User: A phenylalanine at the start of a helix stands out in this site on an ATP-binding protein from Actinomycetes. I have the target and a nanobody to pair with it.

Target: MADEHGRPETLGRPERSVEIRVAARLENLAVVRTLVAAVAAFEDLDFDVVADLRLAVDEACTALIRAAVPDSSLRLIVDPRDESVVITASTRCTDAAVVEPGSFSWHVLSSLTDEVKTFTDGDGPDAGQVHGITLTTRRASLLR

Starting nanobody: EVQLVESGGGLVQAGGSLRLSCVASGIDSTLDYPAWYRQPPGNERDWVATILYERKLYADSVKGRFTVSRDNAKNTLYLQMNSLEPEDTATYYCWDEDRGIWGQGTLVTVSS

In silico complex, binder last:
Amino acid sequence: MADEHGRPETLGRPERSVEIRVAARLENLAVVRTLVAAVAAFEDLDFDVVADLRLAVDEACTALIRAAVPDSSLRLIVDPRDESVVITASTRCTDAAVVEPGSFSWHVLSSLTDEVKTFTDGDGPDAGQVHGITLTTRRASLLR
Amino acid sequence: EVQLVESGGGLVQAGGSLRLSCVASGIDSTLDYPAWYRQPPGNERDWVATILYERKLYADSVKGRFTVSRDNAKNTLYLQMNSLEPEDTATYYCWDEDRGIWGQGTLVTVSS
Repeated sequence: MADEHGRPETLGRPERSVEIRVAARLENLAVVRTLVAAVAAFEDLDFDVVADLRLAVDEACTALIRAAVPDSSLRLIVDPRDESVVITASTRCTDAAVVEPGSFSWHVLSSLTDEVKTFTDGDGPDAGQVHGITLTTRRASLLR
Repeated sequence: EVQLVESGGGLVQAGGSLRLSCVASGIDSTLDYPAWYRQPPGNERDWVATILYERKLYADSVKGRFTVSRDNAKNTLYLQMNSLEPEDTATYYCWDEDRGIWGQGTLVTVSS
């Protein structure tokens, strides 16, 4: 395990992330919610952490789907780490901004998680770029 | 037509408390994603609080001092504001995210 090595260069840490792709359609949020719940149960996360994380994932994915180009896929990666859970959602979007700082969605995501980051990626000449949202939530406070 | 009407604003000294109300009319169900925003003099509207299903969410600047709640039987959203500071001076607005509508606003002035 990479943690026992104490060095990033080893990269021997077991991969525990789960990735899914679904059509970028609101009806598929039920699958997304089920994946988040399943990973949270496997990782024995605190109930309140799971509840907030599911709400945050719903909001992030909804914002992406509403901006998605037709027939796009929503990619979701759930990465349980030692002290946190990191979730990345992305899809190919029109050029509309997704989850700008100060928007309603930004306030909701920032309140439910510990960190919200957005990114764009795309070199293609096709319509739209990949937009993504990364959510980070700590597993639990050690100083309750 | 759905209308939101805020009330309860006024002048209060720092450290004081006020309770704002927002009554929704023209709706046959509860507000799905109600929120409070505020607009300080000469500034843009800032998010204050929202109710998302069973979760109550707050801006960092008001956390621990303000409490959002609602009475579904009266279609009324409330904002209890305690330990008020001069920086809380603003016009407070009720917002329905799902319908994209604002109330008219109610002025809160906190004097030092």

How do they meet?

Expert: The structures and binding outcomes here all come from calculation, not experiment. Numbering is sequential along each chain, with no antibody scheme.

That phenylalanine is the target's Phe104, in a mostly helical site. The binder's Tyr33 in CDR1 and Glu97 in CDR3 rest against it, while framework Trp47 meets the target's His107. In CDR2, Leu52, Tyr53 and Arg55 touch the target's Leu55, Arg55 also pairs with its Asp52, and Leu57 lies across its Val108, Ser111 and Leu112.

User: Call the best design so far the template, with every edit made on that nanobody. Would Leu57Phe bind better or worse than the template?

Expert: Worse, by prediction. Leu57 fits against the target's Val108, Ser111 and Leu112, whereas the phenylalanine variant has no reliable pose. Both side chains are hydrophobic, so the likely issue is shape: a flat, rigid ring may suit this helix face less than a branched chain.

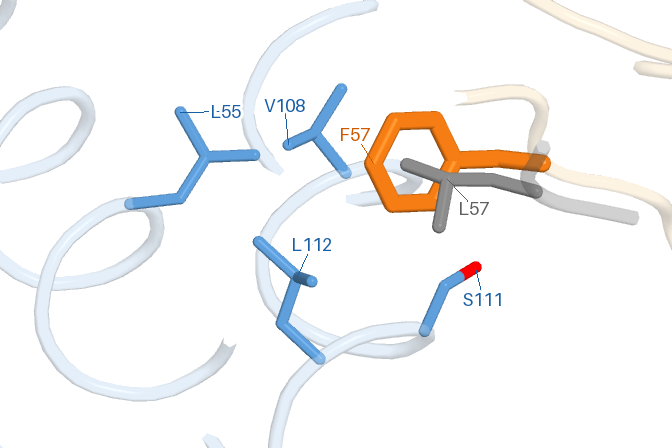
Leu57Phe, with the old side chain in gray, the new one in orange, and the target's Leu55, Val108, Ser111 and Leu112 in blue. The close-ups each come from a single predicted structure, whose polar contacts are dashed; a bond that most other predictions lack is treated as absent in the text.

User: Is Arg55Tyr an improvement?

Expert: No, it's a large predicted step backward. Arg55 forms a salt bridge with the target's Asp52 and leans on its Leu55. Tyrosine has no positive charge to offer the aspartate, which may be why no convincing complex emerges.

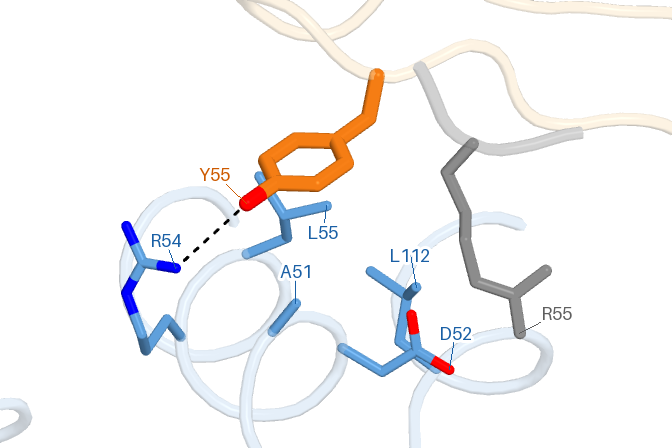
Arg55Tyr beside the target's Ala51, Asp52, Arg54, Leu55 and Leu112.

User: Is Leu57Trp worse at binding than the template?

Expert: Yes, far worse in the prediction. Leucine's packing on the target's Val108, Ser111 and Leu112 gives way to an uncertain placement of the nanobody. Tryptophan is bigger than phenylalanine and fares worse, suggesting limited room here.

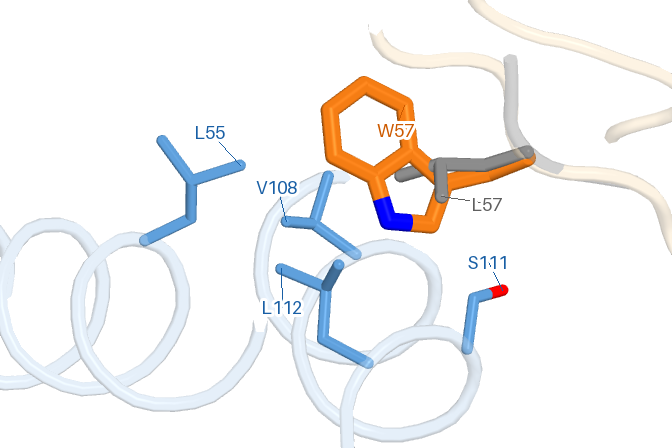
Leu57Trp laid onto the template's pose, with the target's Leu55, Val108, Ser111 and Leu112.

User: How's binding affected by Arg55Met?

Expert: Very negatively, as modelled. Methionine is long and flexible like arginine and could in principle cover the target's Leu55, but it cannot form the salt bridge to Asp52. The variant has no dependable pose, so similar reach seems insufficient.

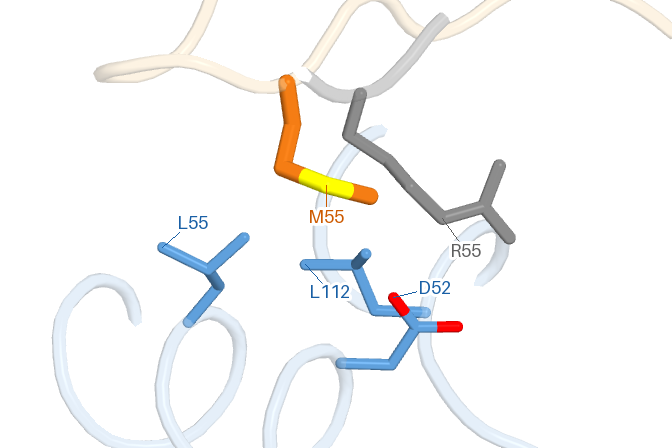
Arg55Met near the target's Asp52, Leu55 and Leu112.

User: Would Arg55Leu bind better or worse?

Expert: Much worse, the predictions say, and its position on the target is unresolved. Leucine might complement the target's Leu55, but it would leave the Asp52 carboxylate facing hydrocarbon instead of a charged partner. Arg55 stays.

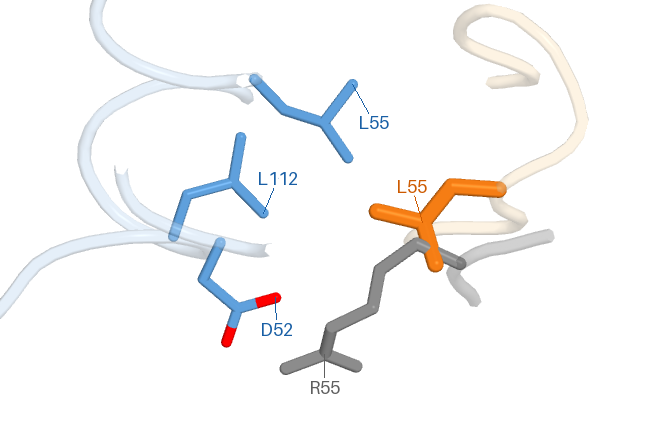
Arg55Leu with the target's Asp52, Leu55 and Leu112.

User: Does Glu97Asp improve on the template?

Expert: No, it's predicted to be on par. Aspartate keeps the negative charge on a chain one carbon shorter, and it rests against the target's Phe104 as glutamate does. Exact length seems unimportant at this CDR3 position, and the template keeps Glu97.

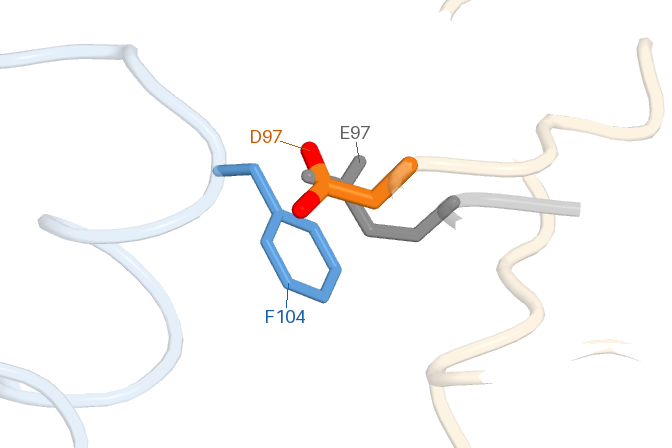
Glu97Asp next to the target's Phe104.

User: Is Arg55Trp a worse binder?

Expert: Yes, computed binding is far worse. Arginine's contacts with the target's Asp52 and Leu55 give way to a complex too uncertain to read. Tryptophan offers a broad surface and a hydrogen-bond donor, but apparently neither replaces the charge.

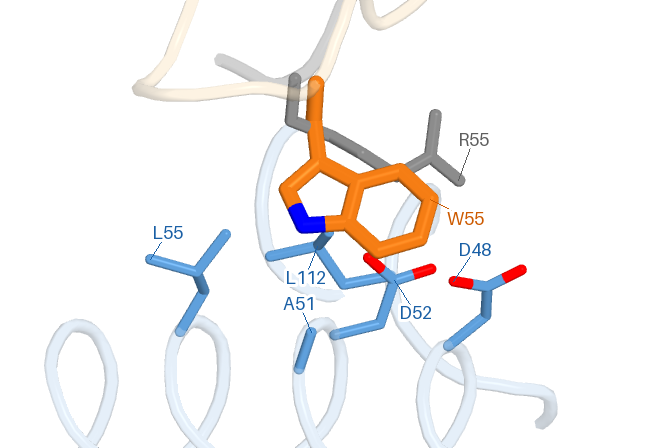
Arg55Trp laid onto the template's pose, with the target's Asp48, Ala51, Asp52, Leu55 and Leu112.

User: What does Arg55Asp do to binding?

Expert: It's predicted to weaken it greatly. The edit puts a short, negative side chain where a positive one pairs with the target's Asp52, plausibly turning attraction into repulsion and losing the reach to Leu55. No trustworthy pose remains.

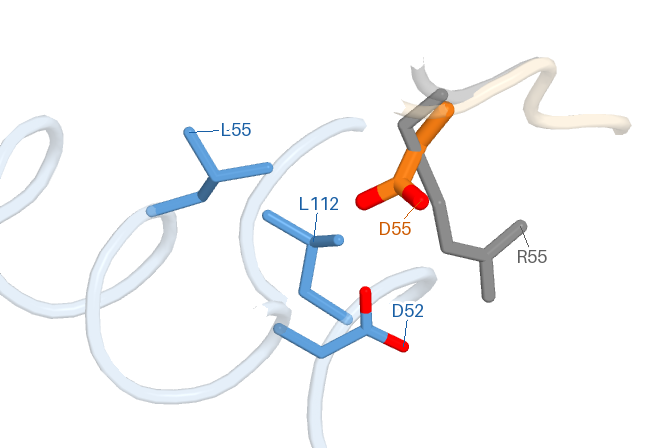
Arg55Asp placed on the template's pose, near the target's Asp52, Leu55 and Leu112.

User: Would Leu52Asn bind better or worse than the template?

Expert: Far worse, by prediction. The binder's Leu52 sits against the target's Leu55, and with asparagine the nanobody finds no settled placement. The two side chains are similar in size, so the probable cost is putting a polar amide against a greasy surface.

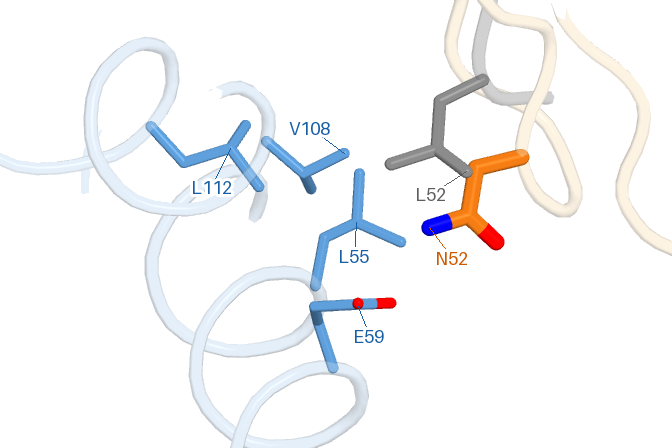
Leu52Asn among the target's Leu55, Glu59, Val108 and Leu112.

User: Is Tyr33Arg an improvement?

Expert: Yes, a large predicted improvement. Tyrosine at this CDR1 position only packs against the target's Phe104. Arginine keeps that contact and adds a salt bridge to the target's Glu59, while the binder's Ala35 also comes against Phe104.

Two like-charge pairs appear as well: Arg33 near the target's Arg66, and the binder's Glu97 near Glu59. The new bridge and packing seem to outweigh them. Tyr33Arg is carried into the template.

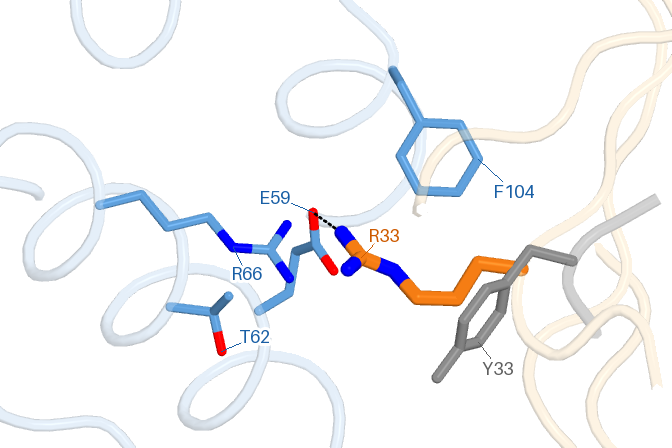
Tyr33Arg with the target's Glu59, Thr62, Arg66 and Phe104.

User: Is Trp95Ser worse than this new template?

Expert: No, they're comparable in the prediction. Trp95 in CDR3 only grazes the target's Phe104, and serine makes no consistent contact, so there seems little to lose. The binder's Glu97 is no longer close to the target's Glu59, without evident benefit. Trp95 stays.

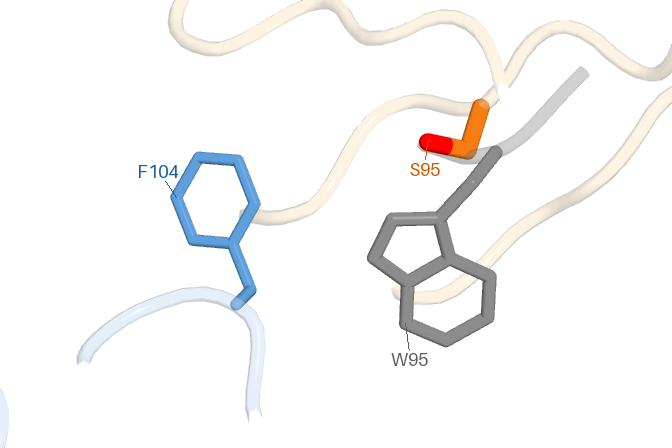
Trp95Ser near the target's Phe104.

User: How's binding affected by Glu97Thr?

Expert: Negatively, as computed. Threonine still touches the target's Phe104 and removes the like-charge pairing with Glu59, but the binder's Arg33 and Ala35 both lose their hold on Phe104. The acidic side chain may help keep those CDR1 residues in place.

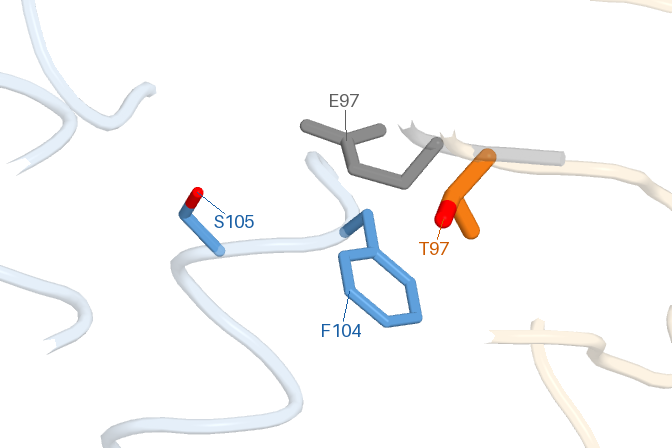
Glu97Thr beside the target's Phe104 and Ser105.

User: Would Glu97Leu bind better or worse?

Expert: Much worse, by prediction. On paper leucine suits the target's Phe104 and avoids glutamate's repulsion with Glu59, yet the variant has no credible pose. With aspartate tolerated earlier and both neutral replacements falling behind, the position appears to favor an acid, though the contacts don't establish why.

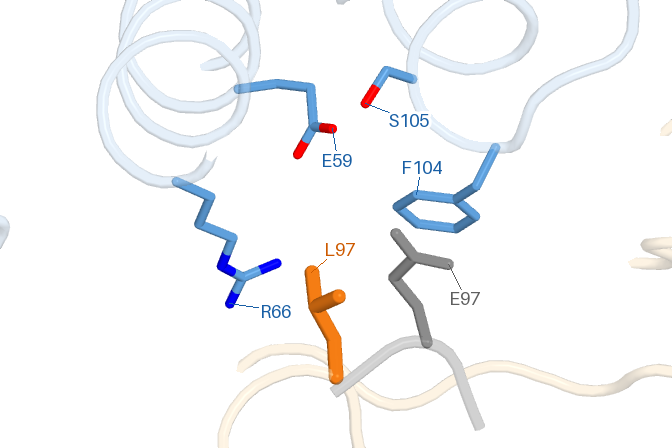
Glu97Leu with the target's Glu59, Arg66, Phe104 and Ser105.

User: Is Thr30Glu an improvement over the template?

Expert: No, predicted binding is about level. Neither side chain at this CDR1 position makes lasting contact with the target, so the added charge has no obvious partner. The binder's Glu97 ends up away from the target's Glu59, again without gain. Thr30 is kept.

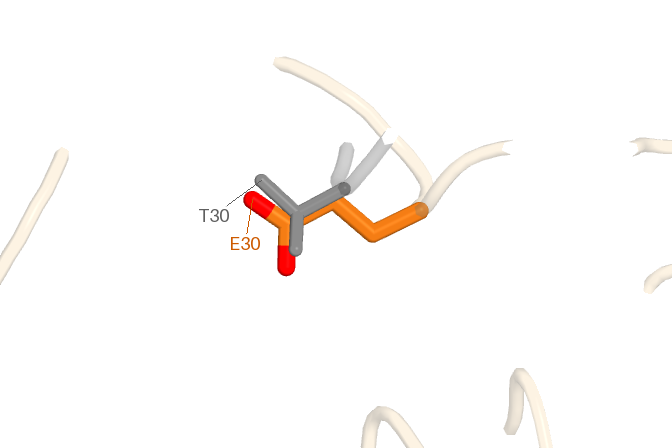
Thr30Glu, with no target residue close enough to draw.

User: Is Leu52Trp worse at binding?

Expert: Yes, it's modelled as far worse. In the current template, Leu52 rests on the target's Val108. Tryptophan spreads over Leu55, Glu59, Phe104, Val108 and Leu112, but the binder's Arg33 loses its salt bridge to Glu59, Tyr53 leaves the target's Leu55, and Leu57 leaves Leu112. The bulky ring seems to gain its contacts by displacing more useful ones.

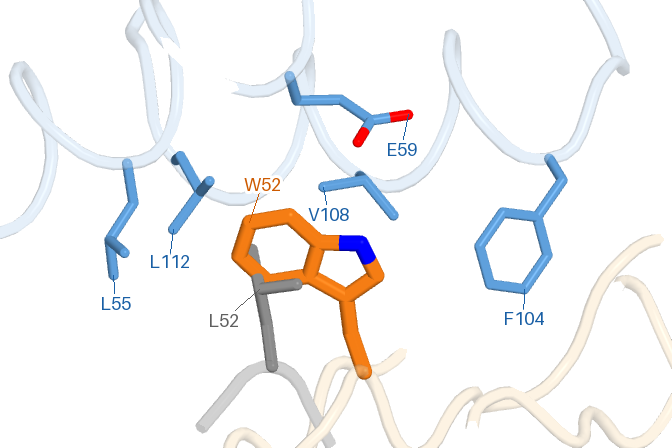
Leu52Trp amid the target's Leu55, Glu59, Phe104, Val108 and Leu112.

User: How does Pro34Val affect binding?

Expert: Positively, according to the prediction. Proline and valine alike only brush the target's Phe104, and the differences lie elsewhere. The binder's framework Tyr37 gains a hydrogen bond to the Phe104 backbone, and Arg55 now reaches the target's Leu112, although Tyr53 loses contact with its Leu55.

Valine favors strand geometry and has the backbone NH that proline lacks, so it may let the end of CDR1 settle differently. Pro34Val joins Tyr33Arg in the template.

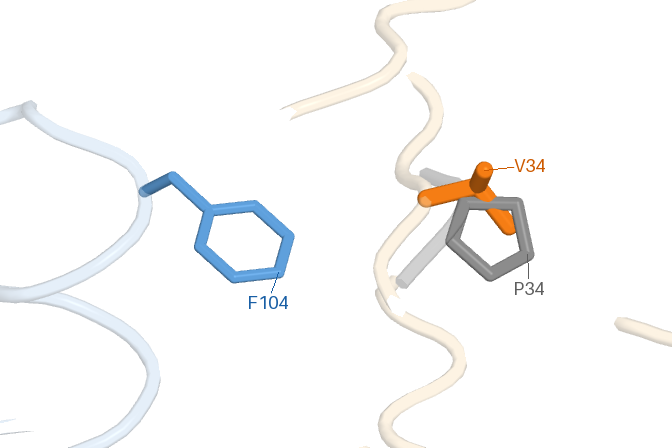
Pro34Val near the target's Phe104.

User: Would Ser29Gly bind better or worse than that template?

Expert: Neither; it's predicted to be about the same. This CDR1 position has no persistent contact with the target as serine or as glycine. Any extra loop flexibility seems to matter little, and Ser29 stays.

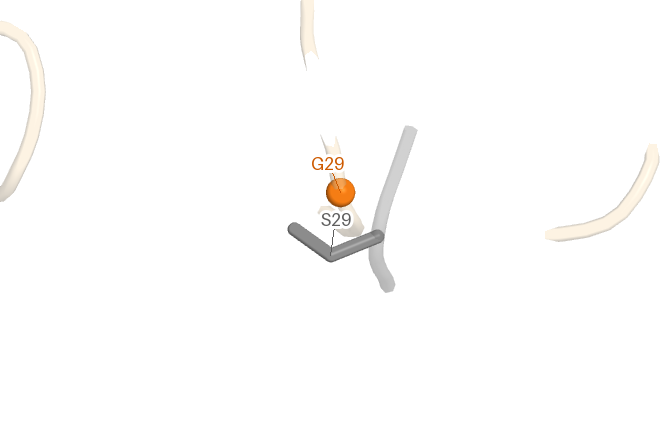
Ser29Gly, with no target residue near enough to show.

User: Is Arg55Asn an improvement?

Expert: No, it's a predicted step backward. Asparagine still touches the target's Leu55 but loses both the salt bridge to Asp52 and the contact with Leu112, as fits a shorter, neutral side chain. The drop is milder than for the other Arg55 edits, but the template differs too, so asparagine isn't necessarily a better substitute.

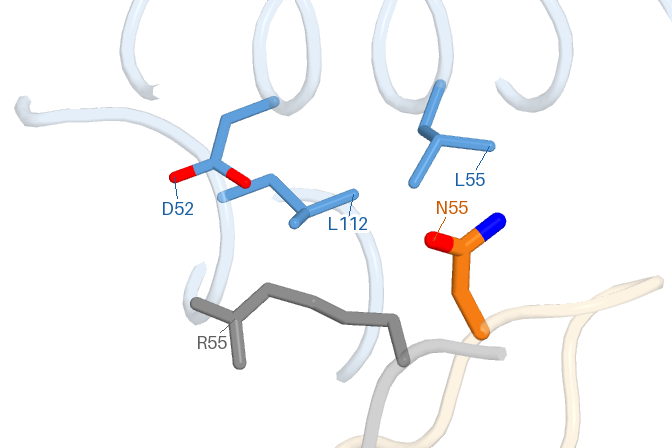
Arg55Asn beside the target's Asp52, Leu55 and Leu112.

User: Which design comes out best across the rounds?

Expert: The Tyr33Arg/Pro34Val nanobody, which is predicted to bind far better than the starting one and has a confidently modelled interface.

Its sequence: EVQLVESGGGLVQAGGSLRLSCVASGIDSTLDRVAWYRQPPGNERDWVATILYERKLYADSVKGRFTVSRDNAKNTLYLQMNSLEPEDTATYYCWDEDRGIWGQGTLVTVSS

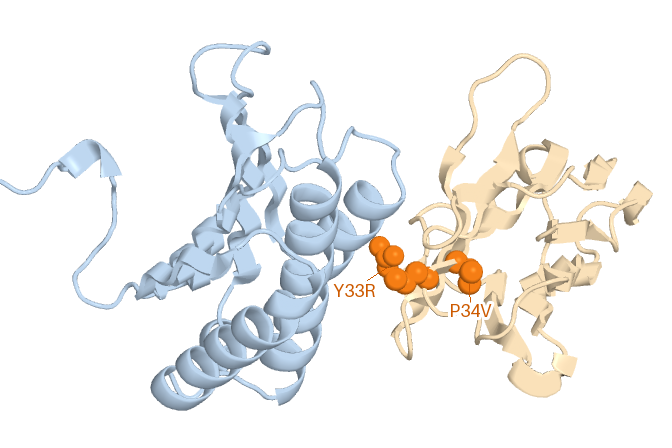
The whole final complex, with the target in pale blue, the binder in pale orange and the side chains that differ from the start as orange spheres.

User: So what does this target want from a binder?

Expert: The predictions favor hydrophobic packing supported by two salt bridges. The target's Phe104 is surrounded by the binder's Arg33, Ala35, Thr50, Trp95 and Glu97, with Tyr37 bonding to its backbone and Trp47 against the nearby His107. Valine is preferred to proline at binder position 34, apparently for how it arranges the neighbors.

Arginine is favored at binder positions 33 and 55, pairing with the target's Glu59 and Asp52 while its long chain packs on nonpolar residues. Leucine is favored at 52 and 57, which together cover the target's Leu55, Val108, Ser111 and Leu112. Position 97 does best with an acid, even with Glu59 close by. The edits at 29, 30 and 95 make little predicted difference.

The predictions argue against removing the positive charge at 55, putting aromatic rings at 52 or 57, making 52 polar, or making 97 neutral, especially hydrophobic. Extra contact from a larger side chain is a poor trade here when it costs a salt bridge and the neighbors' packing.